Scientist: How does a binder grip a helical surface where tyrosines and leucines, which favor burial, lie beside a charged lysine that needs water or a polar partner? That is the problem this tetratricopeptide (TPR) repeat protein from Pedobacter cryoconitis poses to a 92-residue minibinder.

The target is: MLLFILCRPGLAQYVIKEADARYELLDYRKAIDLYEQAYKKKASLHAVERLAECNTRIEDYKQAESWYAIAVIMPDAAISDHLNYAKALQNNAKYSEAKAEYLKYAYSQEV

The starting binder is: GLEALGRILVEQLRQFPVSSSLPELNELKRRVMRRFGDEILRVDAELRAEARARGGEVSEEAFAAAVAQIGQVIQPLVAAYEEMKRRIEAAQ

Colleague: All structures and outcomes here come from computation, not from measurement. Binder helix 2 runs along the target from Lys99 to Val111, while helix 3 covers target Tyr95, Tyr102 and Tyr105. Each round mutates the parent, the best design so far.

Scientist: What happens with M33Q in helix 2, plus F63H and V67R in helix 3?

Colleague: Predicted affinity decreases sharply, and no reliable pose emerges. In the parent, Met33 rests against target Tyr105, Ala106 and Gln109, Val67 meets target Gln90, Tyr95 and Tyr102, and Phe63 makes only glancing contact. Polar replacements probably suit these largely nonpolar patches poorly.

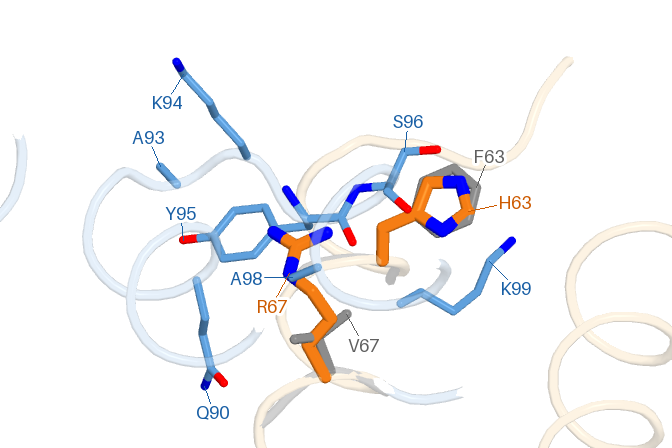
V67R and F63H overlaid on the parent's pose near target Gln90, Tyr95 and Lys99, with old side chains gray, new ones orange and target residues blue. These views use one predicted model apiece and draw its polar contacts as dashes; the text follows the consensus of the predictions, so the two can differ.

Scientist: And E27D, K29V and G37E, all in helix 2?

Colleague: They are predicted to be very damaging, leaving the complex uncertain. Valine cannot reproduce Lys29's hydrogen bond to target Gln109, and glutamate may crowd the spot where Gly37's backbone bonds to target Tyr107.

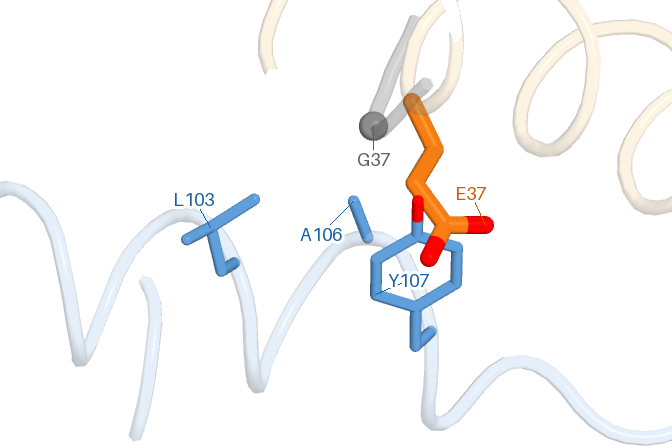
G37E overlaid on the parent's pose beside target Leu103, Ala106 and Tyr107.

Scientist: How about I40L, A68V and V78I?

Colleague: Predicted binding is greatly reduced, with no dependable placement. The parent's Ile40 lies against target Leu103, Val78 meets target Tyr105, and Ala68 grazes target Gln90. All stay hydrophobic, so shape or bulk may be the trouble.

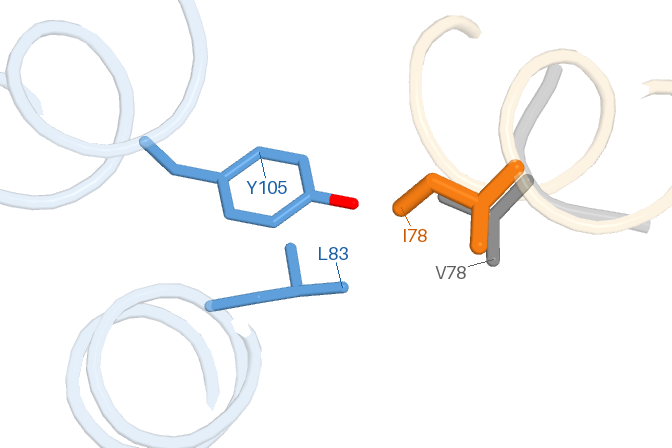
V78I beside target Leu83 and Tyr105.

Scientist: What do D44Y and G71L do, one on each contacting helix?

Colleague: The variant is predicted to bind far more weakly, and its pose is unresolved. Tyrosine cannot keep Asp44's salt bridge to target Lys99, while leucine adds bulk where Gly71 skims target Tyr102. Either could be responsible.

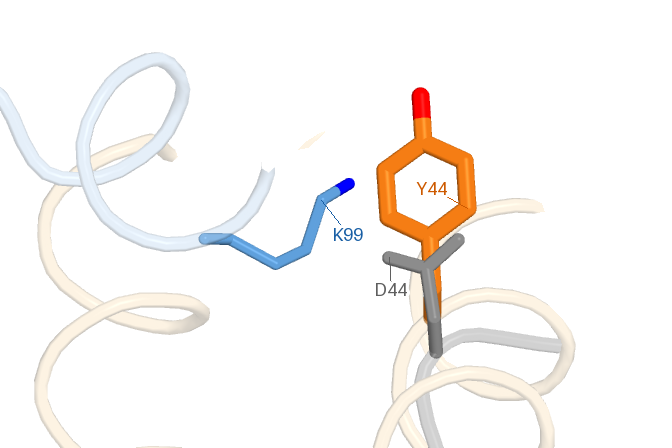
D44Y overlaid on the parent's pose near target Lys99.

Scientist: What about M33W with V67T?

Colleague: Predicted affinity decreases steeply, without a trustworthy pose. Tryptophan may be too large for Met33's place against target Tyr105 and Ala106. Threonine keeps valine's shape but brings a hydroxyl, costly to bury unpaired, toward target Tyr95 and Tyr102.

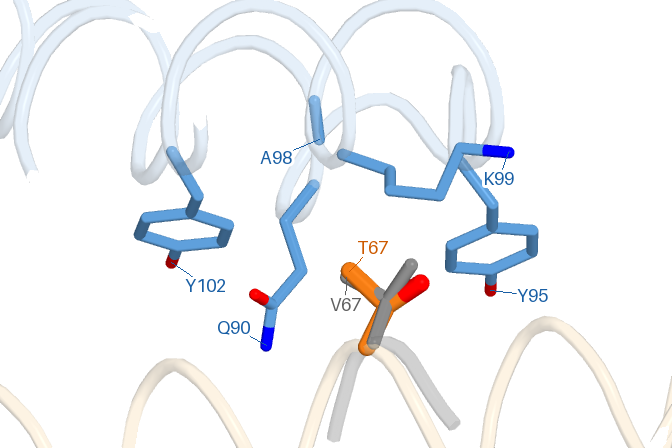
V67T among target Gln90, Tyr95, Ala98, Lys99 and Tyr102.

Scientist: And E60W with I70W, in helix 3?

Colleague: That pair is predicted to be highly damaging. In the parent, Glu60 leans on target Tyr95 and Ile70 on target Tyr102. The large rings may not fit, though the modelled complex is too uncertain to tell.

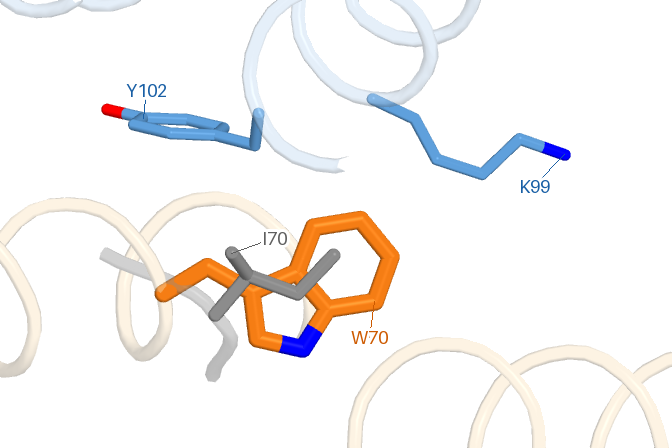
I70W beside target Lys99 and Tyr102.

Scientist: How do K29A and R30K fare?

Colleague: Predicted binding is much reduced, and no clear pose forms. Alanine cannot make Lys29's hydrogen bond to target Gln109, which may matter, but Arg30, lying against target Gln109 and Val111, changes too.

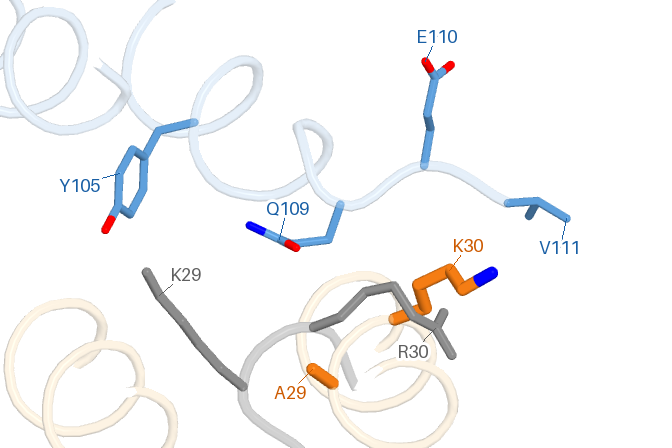
R30K and K29A near target Tyr105, Gln109, Glu110 and Val111.

Scientist: What follows from P23E and R30A in helix 2, with A66L in helix 3?

Colleague: Predicted affinity increases, and this becomes the parent. Ala30 gives up arginine's packing and merely brushes target Gln109, Leu66 just reaches target Lys99, and position 23 has no lasting contact either way. These contacts don't explain the gain.

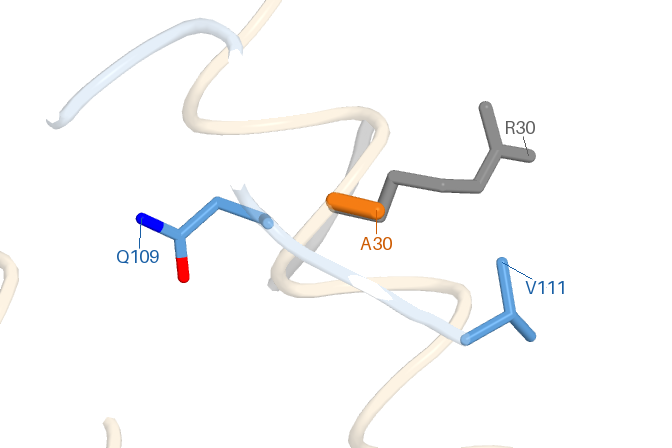
R30A beside target Gln109 and Val111.

Scientist: On that parent, what about R34L and D44W?

Colleague: The design is predicted to bind much more weakly, with no credible pose. The mutations replace Arg34, which rests on target Tyr107, and remove the charge paired with target Lys99. Both plausibly contribute.

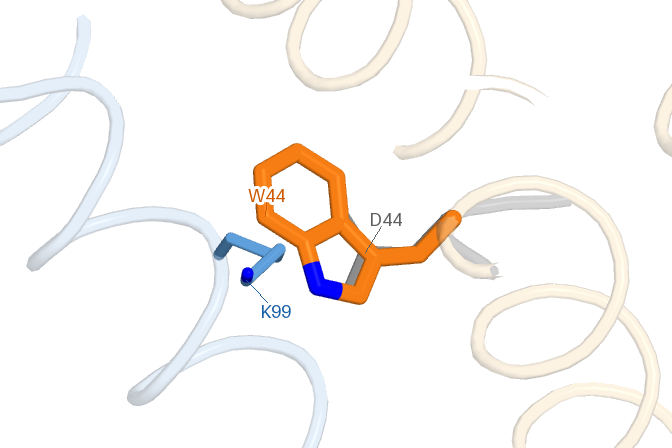
D44W overlaid on the parent's pose near target Lys99.

Scientist: And R48Q in helix 2 with Q75E in helix 3?

Colleague: Predicted binding is improved, so both carry forward. Arg48 holds a positive charge near target Lys99, whereas neutral Gln48 makes no steady contact. Relief of repulsion is a likely reason, although Glu75, itself off the interface, could also help.

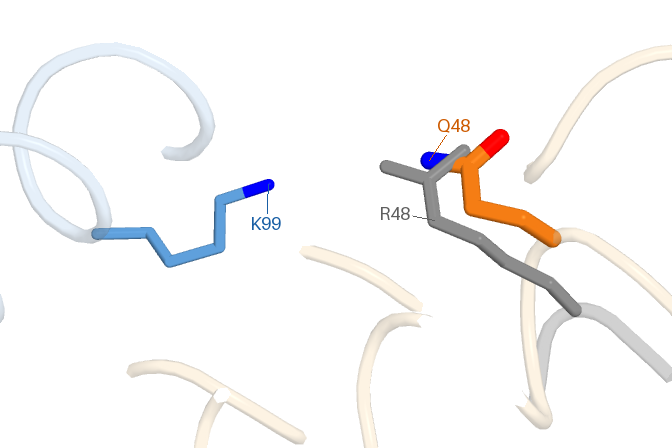
R48Q near target Lys99.

Scientist: What does the round with K29R and E60D show?

Colleague: Predicted binding is essentially unchanged, and the parent stays. Arg29 trades the hydrogen bond to target Gln109 for bonds to target Tyr105 and the Ser108 backbone. The shorter Asp60 scarcely reaches target Tyr95, and binder Met33 loses target Gln109, so gains and losses may cancel.

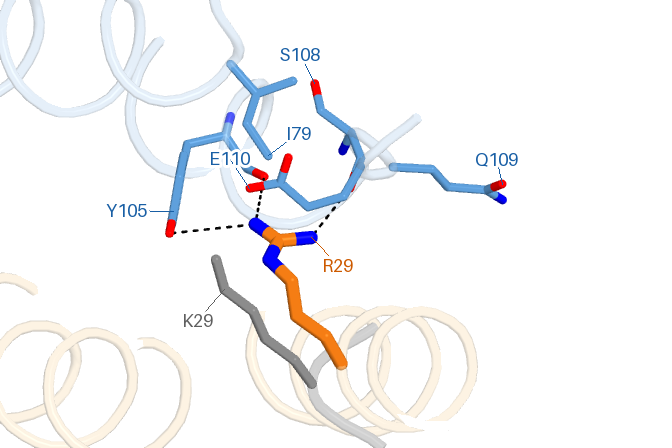
K29R near target Tyr105, Ser108 and Gln109.

Scientist: Suppose E60W comes with I70L?

Colleague: Predicted affinity decreases greatly. Trp60 keeps target Tyr95 and adds Ala93, while Leu70 keeps target Tyr102 and adds Lys99. However, binder Arg34 loses target Tyr107 and binder Val67 loses target Tyr102, suggesting that the new contacts disturb the wider fit.

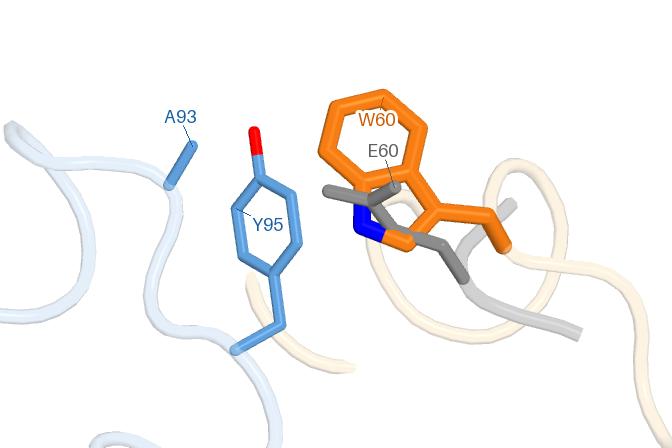
E60W beside target Ala93 and Tyr95.

Scientist: What of D44L and G71R?

Colleague: They are predicted to be severely damaging, and the binder finds no convincing position. Leucine cannot form the salt bridge to target Lys99, and arginine may crowd target Tyr102.

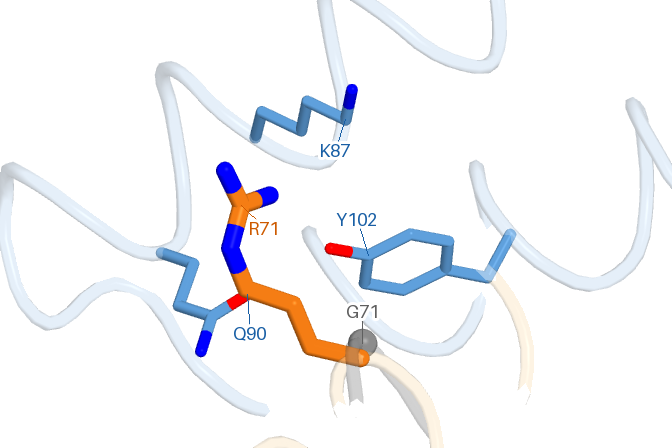
G71R overlaid on the parent's pose near target Lys87, Gln90 and Tyr102.

Scientist: And D38E, L41I and F63A?

Colleague: These are predicted to be tolerated, with no clear gain, and aren't kept. Ile41 covers target Leu103 and Tyr107 as leucine does. Glu38 retains its backbone hydrogen bond to that tyrosine, though the bonds from Asp38's side chain and binder Gly37 disappear. Ala63 still grazes target Tyr95, suggesting the phenyl ring contributes little.

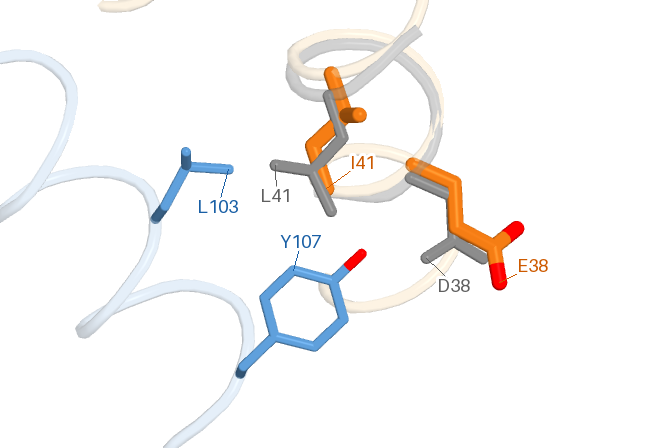
L41I and D38E beside target Leu103 and Tyr107.

Scientist: How do K29Q, L41F and E60G turn out?

Colleague: Predicted binding is strongly reduced. Gln29 touches target Gln109 without a hydrogen bond, Gly60 leaves target Tyr95, and binder Asp44 loses its packing against target Lys99. Phe41 keeps leucine's partners and binder Phe63 settles onto target Tyr95, Ser96 and Lys99, apparently without compensating.

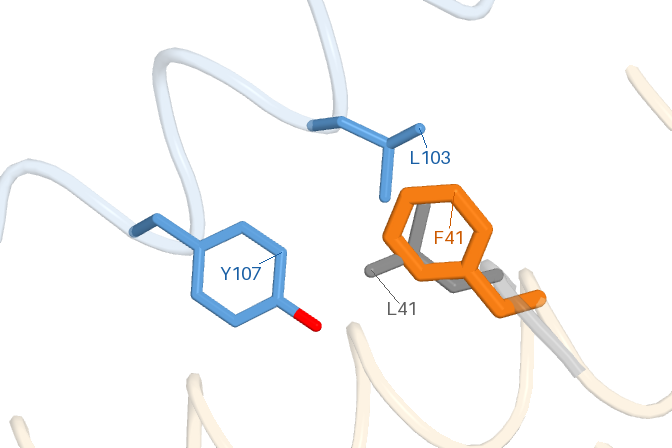
L41F beside target Leu103 and Tyr107.

Scientist: What about A30S with M33A?

Colleague: This variant is predicted to bind far more weakly. Ser30 hydrogen-bonds to the target backbone at Gln109 and Val111, and binder Arg34 leaves target Tyr107 for a salt bridge with Glu110. But Ala33 cannot reach target Tyr105 or Ala106. Polar contacts on the loop seem a poor exchange for packing on the helix.

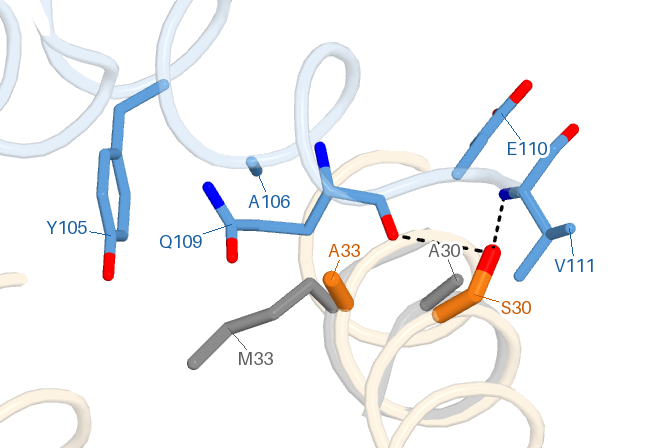
M33A and A30S near target Tyr105, Ala106, Gln109, Glu110 and Val111.

Scientist: And F63E with G71A?

Colleague: The pair is predicted to be advantageous and joins the parent. Where phenylalanine only skims the surface, Glu63 forms a hydrogen bond to target Ser96 and a salt bridge to target Lys99. That probably helps, though Ala71, lightly touching target Gln90 and Tyr102, may share the credit.

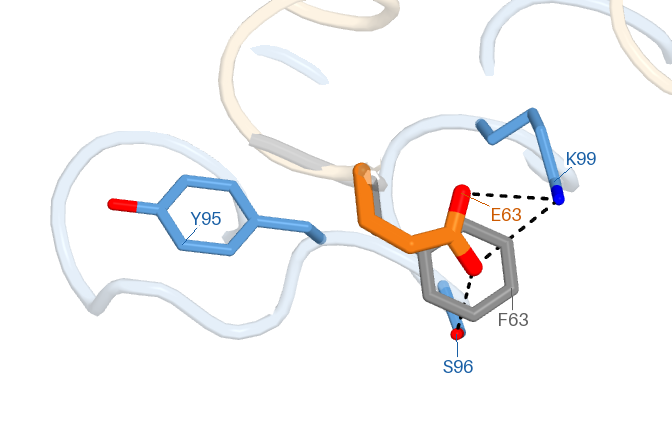
F63E beside target Tyr95, Ser96 and Lys99.

Scientist: What happens with D44W and Q48Y?

Colleague: Predicted affinity decreases. Trp44 still lies against target Lys99, but that lysine loses its salt bridges to binder positions 44 and 63, and Tyr48 finds no steady partner. Packing alone appears not to replace charge pairing.

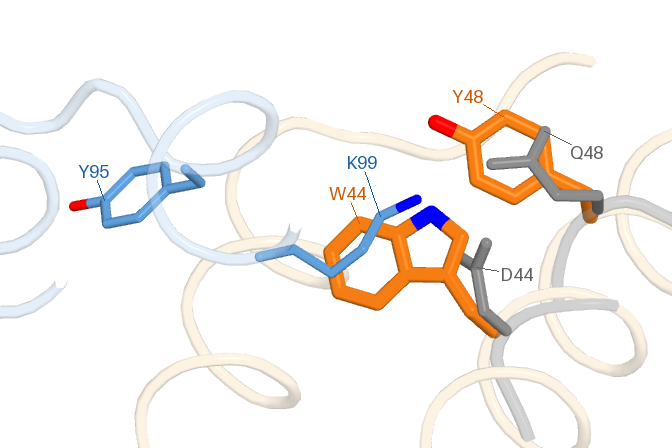
D44W and Q48Y near target Tyr95 and Lys99.

Scientist: And G37Y, D44Q and A71K?

Colleague: Predicted binding is heavily reduced. Tyr37 covers target Leu103, Ala106 and Tyr107, but Tyr107 loses its hydrogen bonds to binder positions 37 and 38 and its contact with binder Arg34, as if the new ring were a wedge. Gln44 offers target Lys99 a hydrogen bond instead of a salt bridge, while Lys71 remains peripheral.

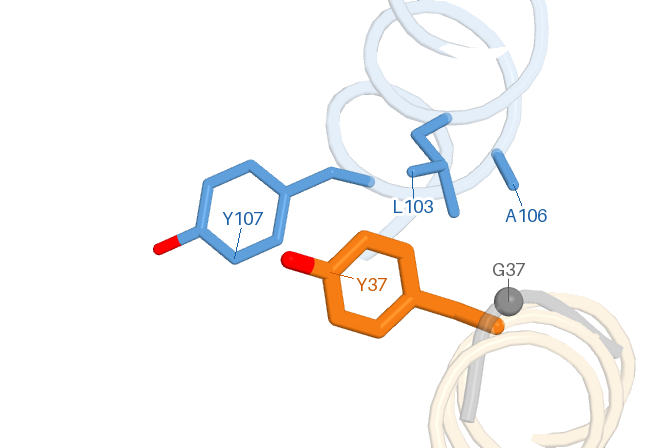
G37Y beside target Leu103, Ala106 and Tyr107.

Scientist: Which design comes out best overall?

Colleague: The one carrying P23E, R30A, R48Q, F63E, A66L, G71A and Q75E, which is predicted to bind far more tightly than the start.

Its sequence is: GLEALGRILVEQLRQFPVSSSLEELNELKARVMRRFGDEILRVDAELQAEARARGGEVSEEAEAALVAQIAQVIEPLVAAYEEMKRRIEAAQ

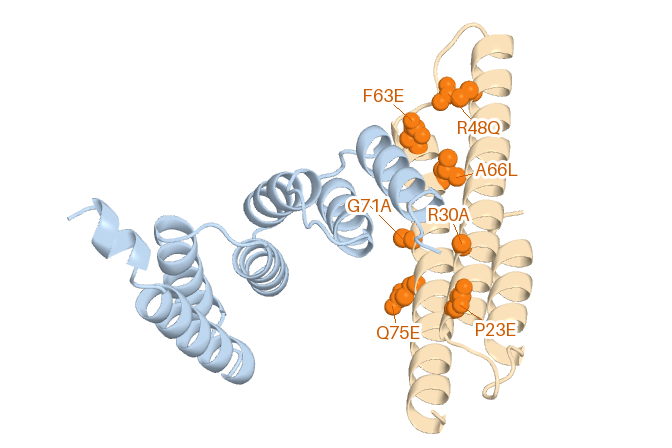
The final complex, with the target pale blue, the binder pale orange and side chains that differ from the start as orange spheres.

Scientist: So what does this target want from a binder?

Colleague: The predictions favor carboxylates around target Lys99, supplied by Asp44 and Glu63, with no positive charge at binder position 48. They also favor medium-sized hydrophobic side chains: Met33 and Val78 against target Tyr105, Ile40 and Leu41 against target Leu103, and Val67, Ile70 and Ile74 around target Tyr102. At the edges, binder Lys29 hydrogen-bonds to target Gln109, binder Gly37 and Asp38 bond to target Tyr107, and binder Glu60 rests on target Tyr95.

Because the mutations come in groups, these preferences are inferences. They suggest keeping binder positions 37 and 71 small, and avoiding the loss of Asp44's charge, polar or oversized residues in the hydrophobic patch, and new contacts that displace existing packing on the target's tyrosines.